# Reading the interface of a minibinder for N-carbamoylsarcosine amidase

A proline sits in a surface loop of the target, N-carbamoylsarcosine amidase from Pseudomonadota, next to a helix of mixed polar and nonpolar residues. A 75-residue helical minibinder is modelled against this site. Every structure and effect on binding here comes from computation rather than experiment.

Target sequence: MSDLSIYDRQEFGKPLGFGRKTALLVIDFQLGFTREDAFGGFNINDAIASTAELLVHARAAGLPIAHACFIAPDAVGGIGPFGEKIPNLLKLAADAPDTAFAPAVTPLKGEYIVRKQHASAFFGTSLSSWLRANGVDTLLVTGCTTSGCVRASVIDASAHGLRPIIVEECVGDRAEEPHRANLFDMRQKYADVMSLEAVIGQIGLAKAA

Starting binder: MKDVTKMTDEEFNAYQRELQEEVEDPRGLFLEVREVAMKNAPQRIKDVANTAEDEPEDVQFQIARAVLAGMHKYR

Structure prediction before any mutation:
């Protein structure tokens, strides 16, 4: 018992559970993230498939749903140091084919679309105000990458006073070790991590009640 | 419909885009996909495919695409 034991002794990782009103956030499942020659890898395509399954249940339960997508601005200065660090992100222009949502997770009418220029779905967007307008206190988090936009958004959700719940099979990264390390760390500090099956069961129970 | 269990990830994503652009009978596609899933898919994907038939066509289309994604994932 190495890393988990020290977290237990320091009383990290206490569960949050669901609050009163749950929304689903789907982060950056765009075509460029489906291919290893662009932004993809490891488990991202599996996470897309799992999230497509979750979306069926979330829609049936009437949950508010938001889809975040990264779109590089067509402006002098771009996205600053973020674009210097990851020049490939500048290829995700608004009209680029790779910027489009992956087909299996295409937004439906009435679902909110968050266009962002940085890692967090909250930074510089109306996501927090939209969640507040819907009375949301619990946020199911899905998308890619686990170590990047997912992590940044989970931290911001926590900072906004939301109860973030990461759906384990519905988050992906291009590499296994960043995925595992960041999922472990987020579970200790910011969010619950729940299986897809448990989440489906929970949102189905709320509908029946 | 095509056999998604034989596809690479790139072929599958291209097929899904093709469906988005060319589908003329979303309800018919949903029913066909469900029938195939009931024969060959893992139980969890069968459960997705058995969502109520009285949903609007755009919802049925997305269910069909979710079932196809599940069959591809568990290939």

Each round compares one binder mutation with the parent sequence, the best design so far.

## Round 1: D9L

Q: Is D9L a good idea or a bad idea for binding?

A: A bad idea; predicted binding drops sharply. Binder Asp9, in helix 1, rests against target Asn45 and hydrogen-bonds to it. Leucine's side chain cannot make that bond, which may matter in this parent sequence, and the variant has no reliable placement on the target.

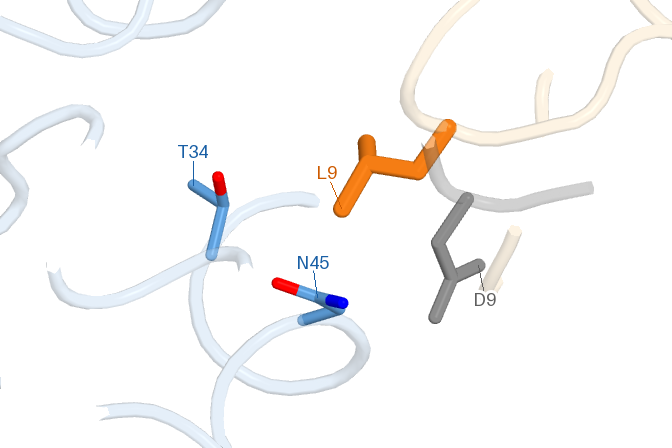
D9L near target Thr34 and Asn45, with the old side chain gray, the new one orange and target residues blue. Each close-up shows one of several predicted models, with close polar atoms joined by dashes; some don't hold up in repeat predictions, and the text doesn't count them.

## Round 2: I45F

Q: Is I45F favourable or unfavourable for binding?

A: Strongly unfavourable, by prediction. Binder Ile45, in helix 3, only grazes target Glu53. Phenylalanine packs against it, but binder Val48 loses contact with that glutamate and binder Asp9 loses its hydrogen bond to target Asn45. The bulky ring may shift the binder.

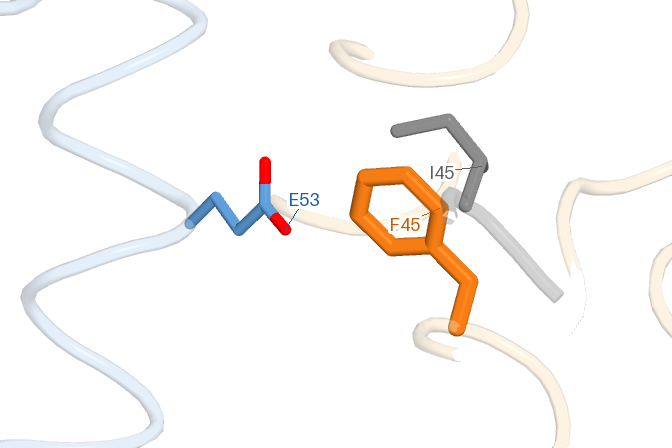
I45F beside target Glu53.

## Round 3: K73R

Q: What happens to binding when the binder carries K73R?

A: It is predicted to deteriorate. In binder helix 4, both side chains lie against target Asp46 and Ala49. Arginine trades lysine's hydrogen bond to target Ser50 for a salt bridge with Asp46, and binder Asp9 stops packing against target Asn45. The charge pair apparently fails to compensate.

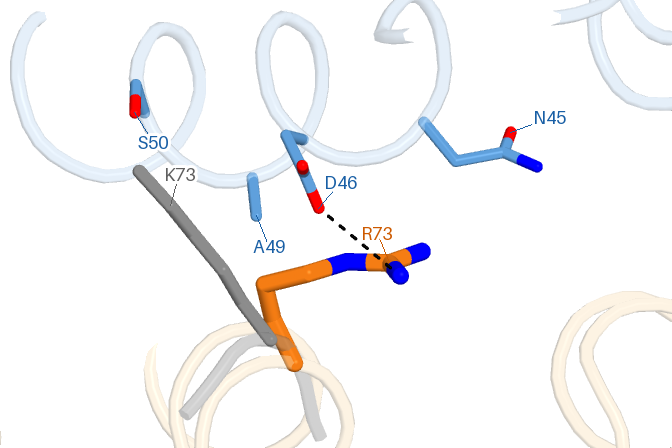
K73R with target Asn45, Asp46, Ala49 and Ser50.

## Round 4: A69V

Q: Is A69V expected to enhance or reduce affinity?

A: It is expected to reduce it greatly. Binder Ala69, in helix 4, meets target Ala49, whereas the valine variant yields no trustworthy complex. Valine branches close to the backbone, which may suit this helical contact poorly.

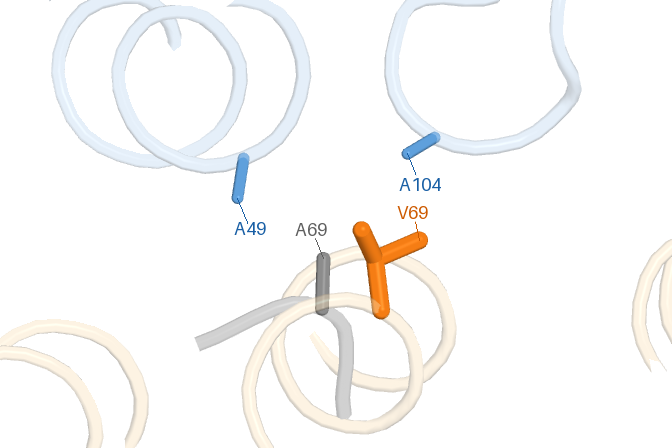
A69V with target Ala49 and Ala104.

## Round 5: R34A

Q: What verdict would you give R34A?

A: Unfavourable; computed binding falls steeply. Binder Arg34, in helix 2, has no consistent contact with the target, yet with alanine the binder's placement becomes uncertain. The contacts do not explain this.

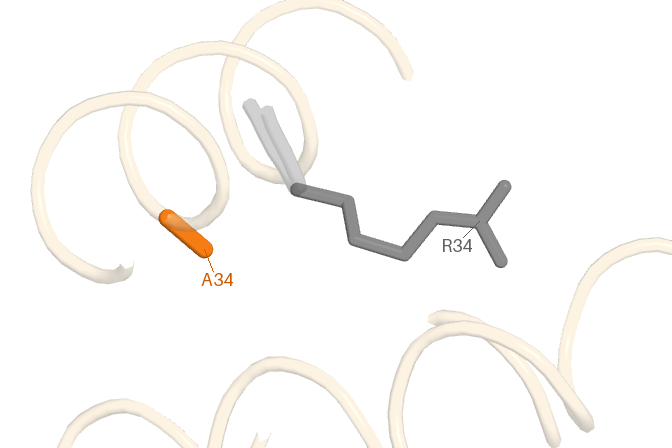
R34A overlaid on the parent's pose, with no target residue near enough to draw.

## Round 6: I63A

Q: I63A: good idea or bad idea?

A: A good idea; predicted affinity rises, and I63A is carried forward. Alanine, in binder helix 4, keeps isoleucine's contact with target Val56. Binder Thr51 now meets target Val56 and His57, and binder Ile45 settles against target Glu53, although binder Asp9 and Arg44 lose some packing. The smaller side chain may let helix 3 sit closer.

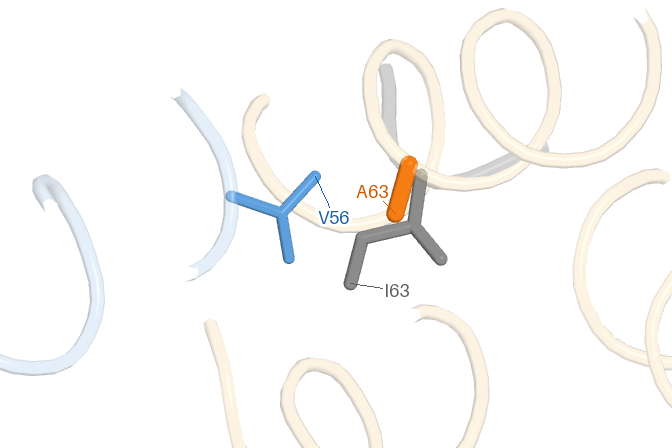
I63A beside target Val56.

## Round 7: D58E

Q: Would you call D58E favourable or unfavourable?

A: Neither; it looks neutral in the model and is not kept. Binder Asp58, in helix 4, leans on target Leu108, while the longer glutamate only brushes it. This contact between an acid and a hydrocarbon probably contributes little.

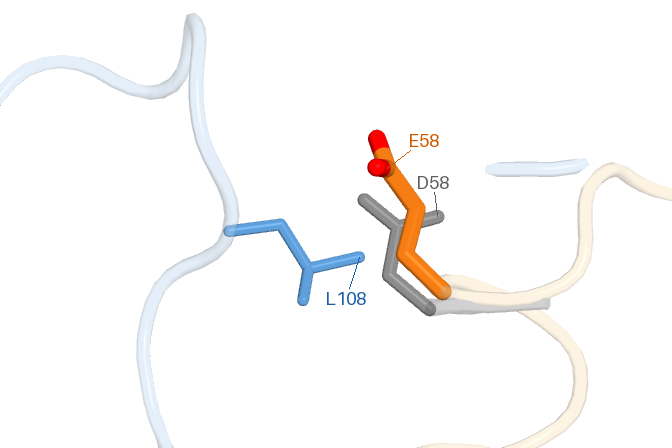
D58E beside target Leu108.

## Round 8: E55M

Q: How does binding respond to E55M?

A: It is predicted to improve, and E55M joins the parent sequence. Both residues contact target Ala60 from a binder loop. Nonpolar methionine is plausibly a better partner for that methyl group than glutamate, whose charge prefers water.

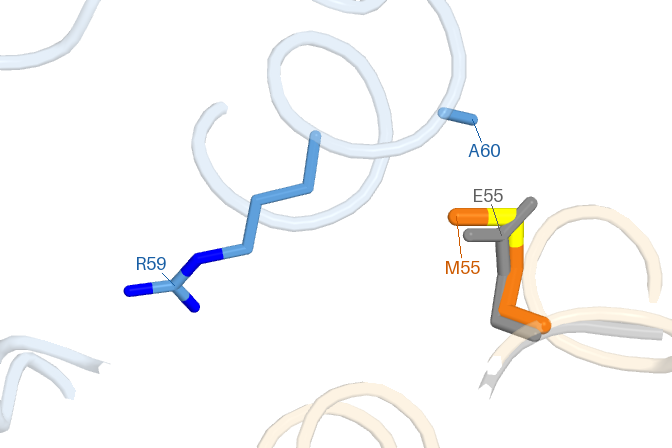
E55M with target Arg59 and Ala60.

## Round 9: D9L

Q: In the current parent sequence, is D9L expected to enhance or reduce affinity?

A: It is expected to do neither, so aspartate stays. Binder Asp9 now only skims target Asn45, and leucine packs against it. Unlike in round 1, there is no hydrogen bond to lose, which may explain the difference.

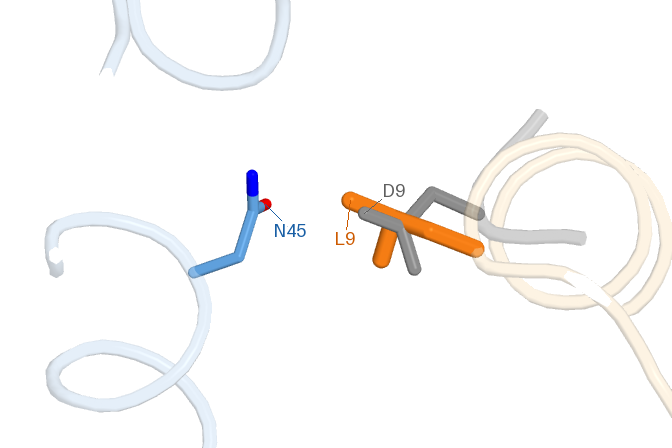
D9L beside target Asn45.

## Round 10: N13Y

Q: What is your verdict on N13Y?

A: Favourable; modelled binding goes up, and N13Y is kept. Binder Asn13, in helix 1, hardly reaches target Thr34 and Pro103. Tyrosine packs against both and against target Asn45, to which it also hydrogen-bonds. Its ring and hydroxyl seem to suit this partly polar patch.

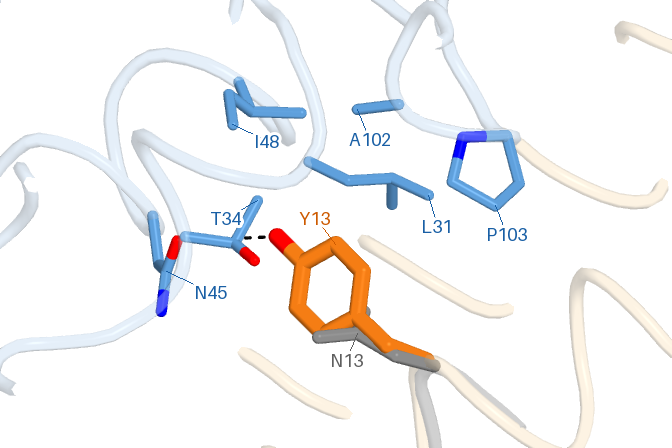
N13Y among target Leu31, Thr34, Asn45, Ile48, Ala102 and Pro103.

## Round 11: I45R

Q: Is I45R a good or a bad idea?

A: A bad idea; predicted binding plunges. Binder Ile45 rests on target Glu53. Arginine could in principle pair with that acid, but no dependable bound arrangement emerges. As with phenylalanine, size may be the problem.

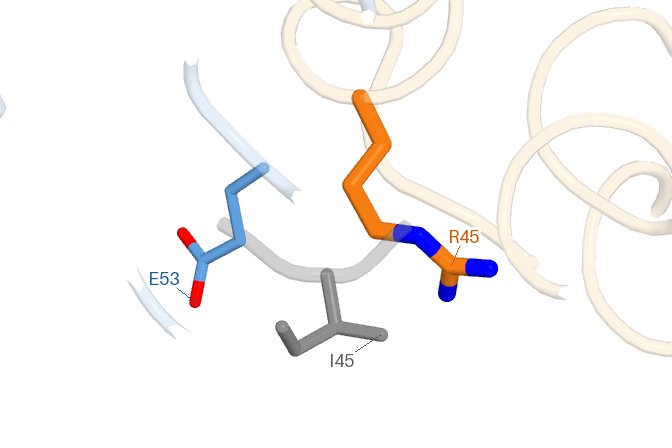
I45R overlaid on the parent's pose, beside target Glu53.

## Round 12: R65L

Q: Is R65L favourable or unfavourable for binding?

A: Favourable by prediction, and it is carried forward. Binder Arg65, in helix 4, touches target Pro103 and hydrogen-bonds to its backbone. Leucine gives up the bond but covers both Pro103 and Ala104. Binder Arg17 gains packing with target Leu31 and Pro103, and binder Gln20 reaches the proline as binder Tyr13 leaves it. A compact hydrophobic residue likely fits this nonpolar stretch better.

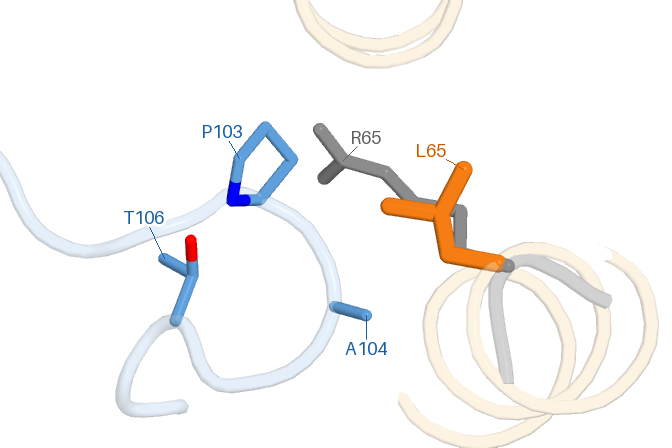
R65L with target Pro103, Ala104 and Thr106.

## Round 13: I45N

Q: What happens to binding with I45N?

A: It is predicted to stay level, so isoleucine remains. Asparagine loses the packing against target Glu53, while binder Arg44 gains it. Taken with rounds 2 and 11, this suggests the position tolerates lost contact better than added bulk.

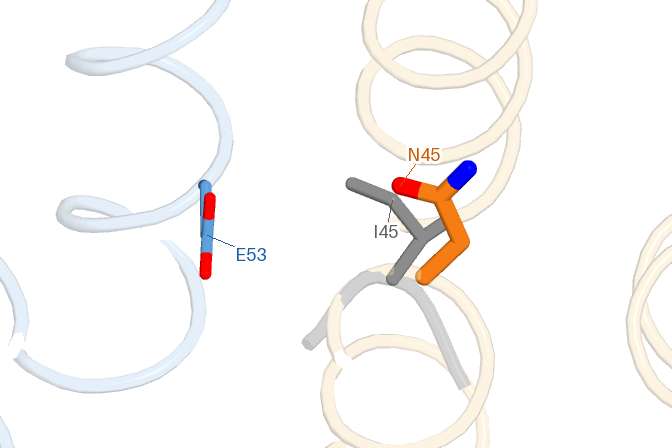
I45N beside target Glu53.

## Round 14: A52F

Q: Should A52F enhance or reduce affinity?

A: A large reduction is expected. Binder Ala52, in helix 3, just grazes target Val56. Phenylalanine presses on target Val56 and Ala60, but binder Thr51 loses target Val56 and His57, and binder Arg44 replaces Ile45 in packing against target Glu53. The ring may wedge helix 3 away, undoing contacts gained in round 6.

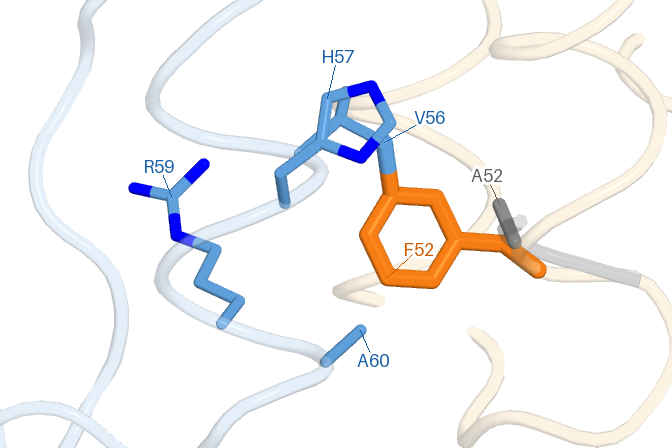
A52F with target Val56, His57, Arg59 and Ala60.

## Round 15: A69E

Q: How would you judge A69E?

A: Neutral; computed binding is flat, and alanine stays. Glutamate keeps the contact with target Ala49 and adds Ala104, while binder Lys73 gains a hydrogen bond to the backbone of target Asp46. Size alone therefore seems not to explain valine's result, though the parent sequence has since changed.

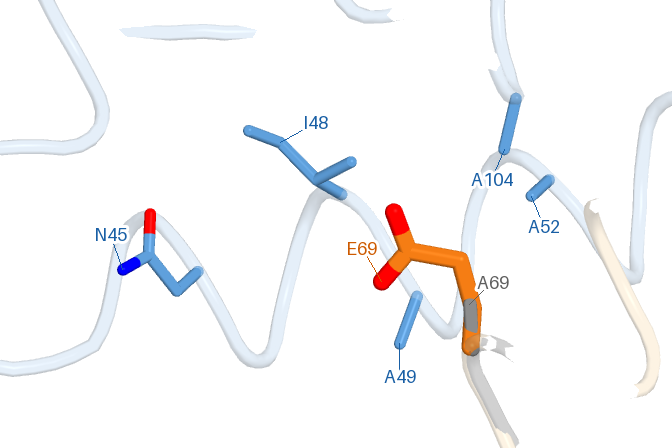
A69E among target Asn45, Ile48, Ala49, Ala52 and Ala104.

## Round 16: Q16S

Q: Q16S: good idea or bad idea?

A: Neither, really. Predicted binding holds steady, and glutamine is retained. Both residues touch target Pro103 from binder helix 1, so the extra length appears unnecessary.

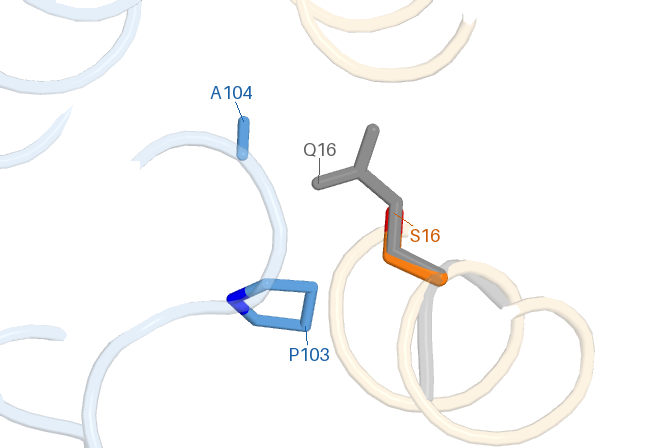
Q16S with target Pro103 and Ala104.

## Round 17: D47R

Q: Is D47R favourable or unfavourable?

A: Neither; it is modelled as neutral and not adopted. Binder Asp47, in helix 3, scarcely meets target His57. Arginine packs against target His57 and Ile200 and forms a salt bridge with Glu197. The cost of ordering a long, well-hydrated side chain may cancel these gains.

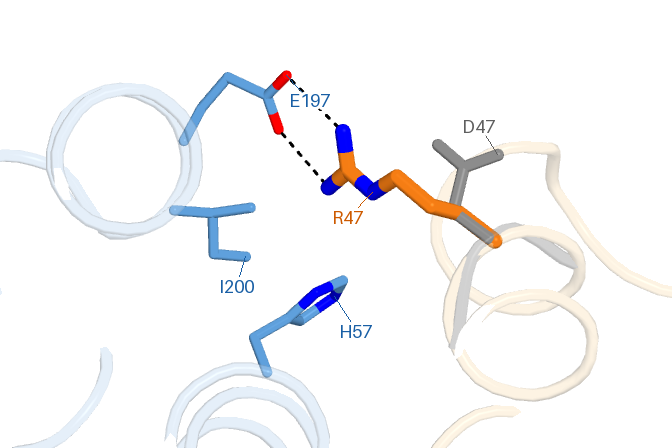
D47R with target His57, Glu197 and Ile200.

## Round 18: R44S

Q: What happens to binding when the binder carries R44S?

A: It is predicted to stay level, and the parent sequence stands. Binder Arg44, in helix 3, forms a salt bridge with target Glu53, which serine hardly reaches. That bridge seems to add little.

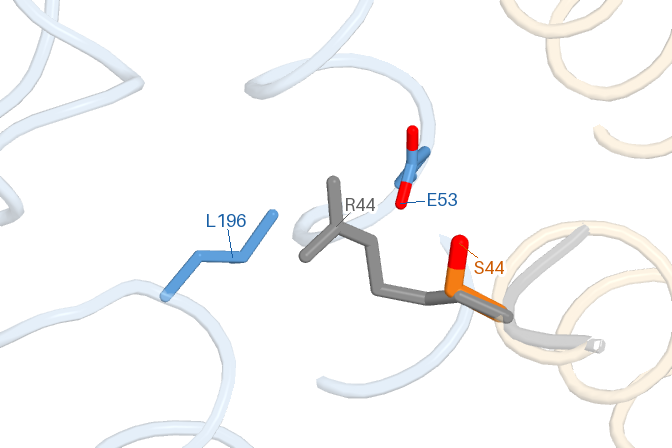
R44S with target Glu53 and Leu196.

## The best design

The best design carries I63A, E55M, N13Y and R65L. Its predicted binding is far better than the starting binder's, and its interface is modelled with confidence.

Final binder: MKDVTKMTDEEFYAYQRELQEEVEDPRGLFLEVREVAMKNAPQRIKDVANTAEDMPEDVQFQAALAVLAGMHKYR

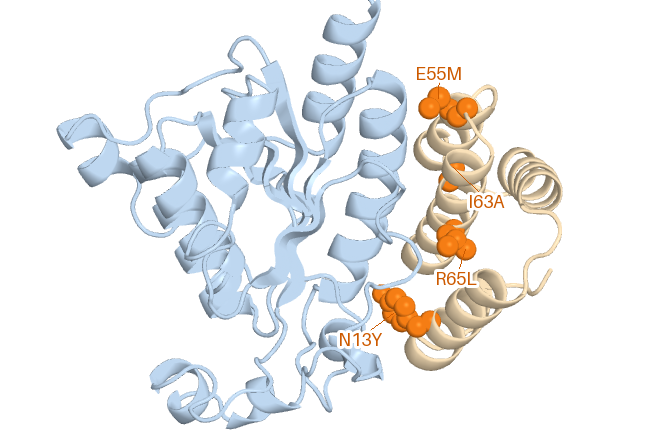
The final complex, with the target pale blue, the binder pale orange and side chains that differ from the start as orange spheres.

## What this target wants from a binder

Along the target helix bearing Ala49, Ala52 and Val56, the predictions favour small side chains: binder Ala69, Ala66 and Ala63 face those residues respectively, although position 66 is never varied. They favour hydrophobic residues at binder position 55, against target Ala60, and position 65, against target Pro103 and Ala104.

For polar contacts, they favour binder Tyr13 at target Thr34 and Asn45, and lysine over arginine at binder position 73, near target Ser50. Binder Asp9 also bonds to Asn45, but its value seems to depend on the surrounding sequence. Salt bridges from binder positions 44 and 47 bring no clear predicted benefit.

In the binder, the predictions argue against large residues at 45, phenylalanine at 52, valine at 69 and alanine in place of Arg34. Added contact is a poor guide when it comes at the expense of neighbouring residues' contacts.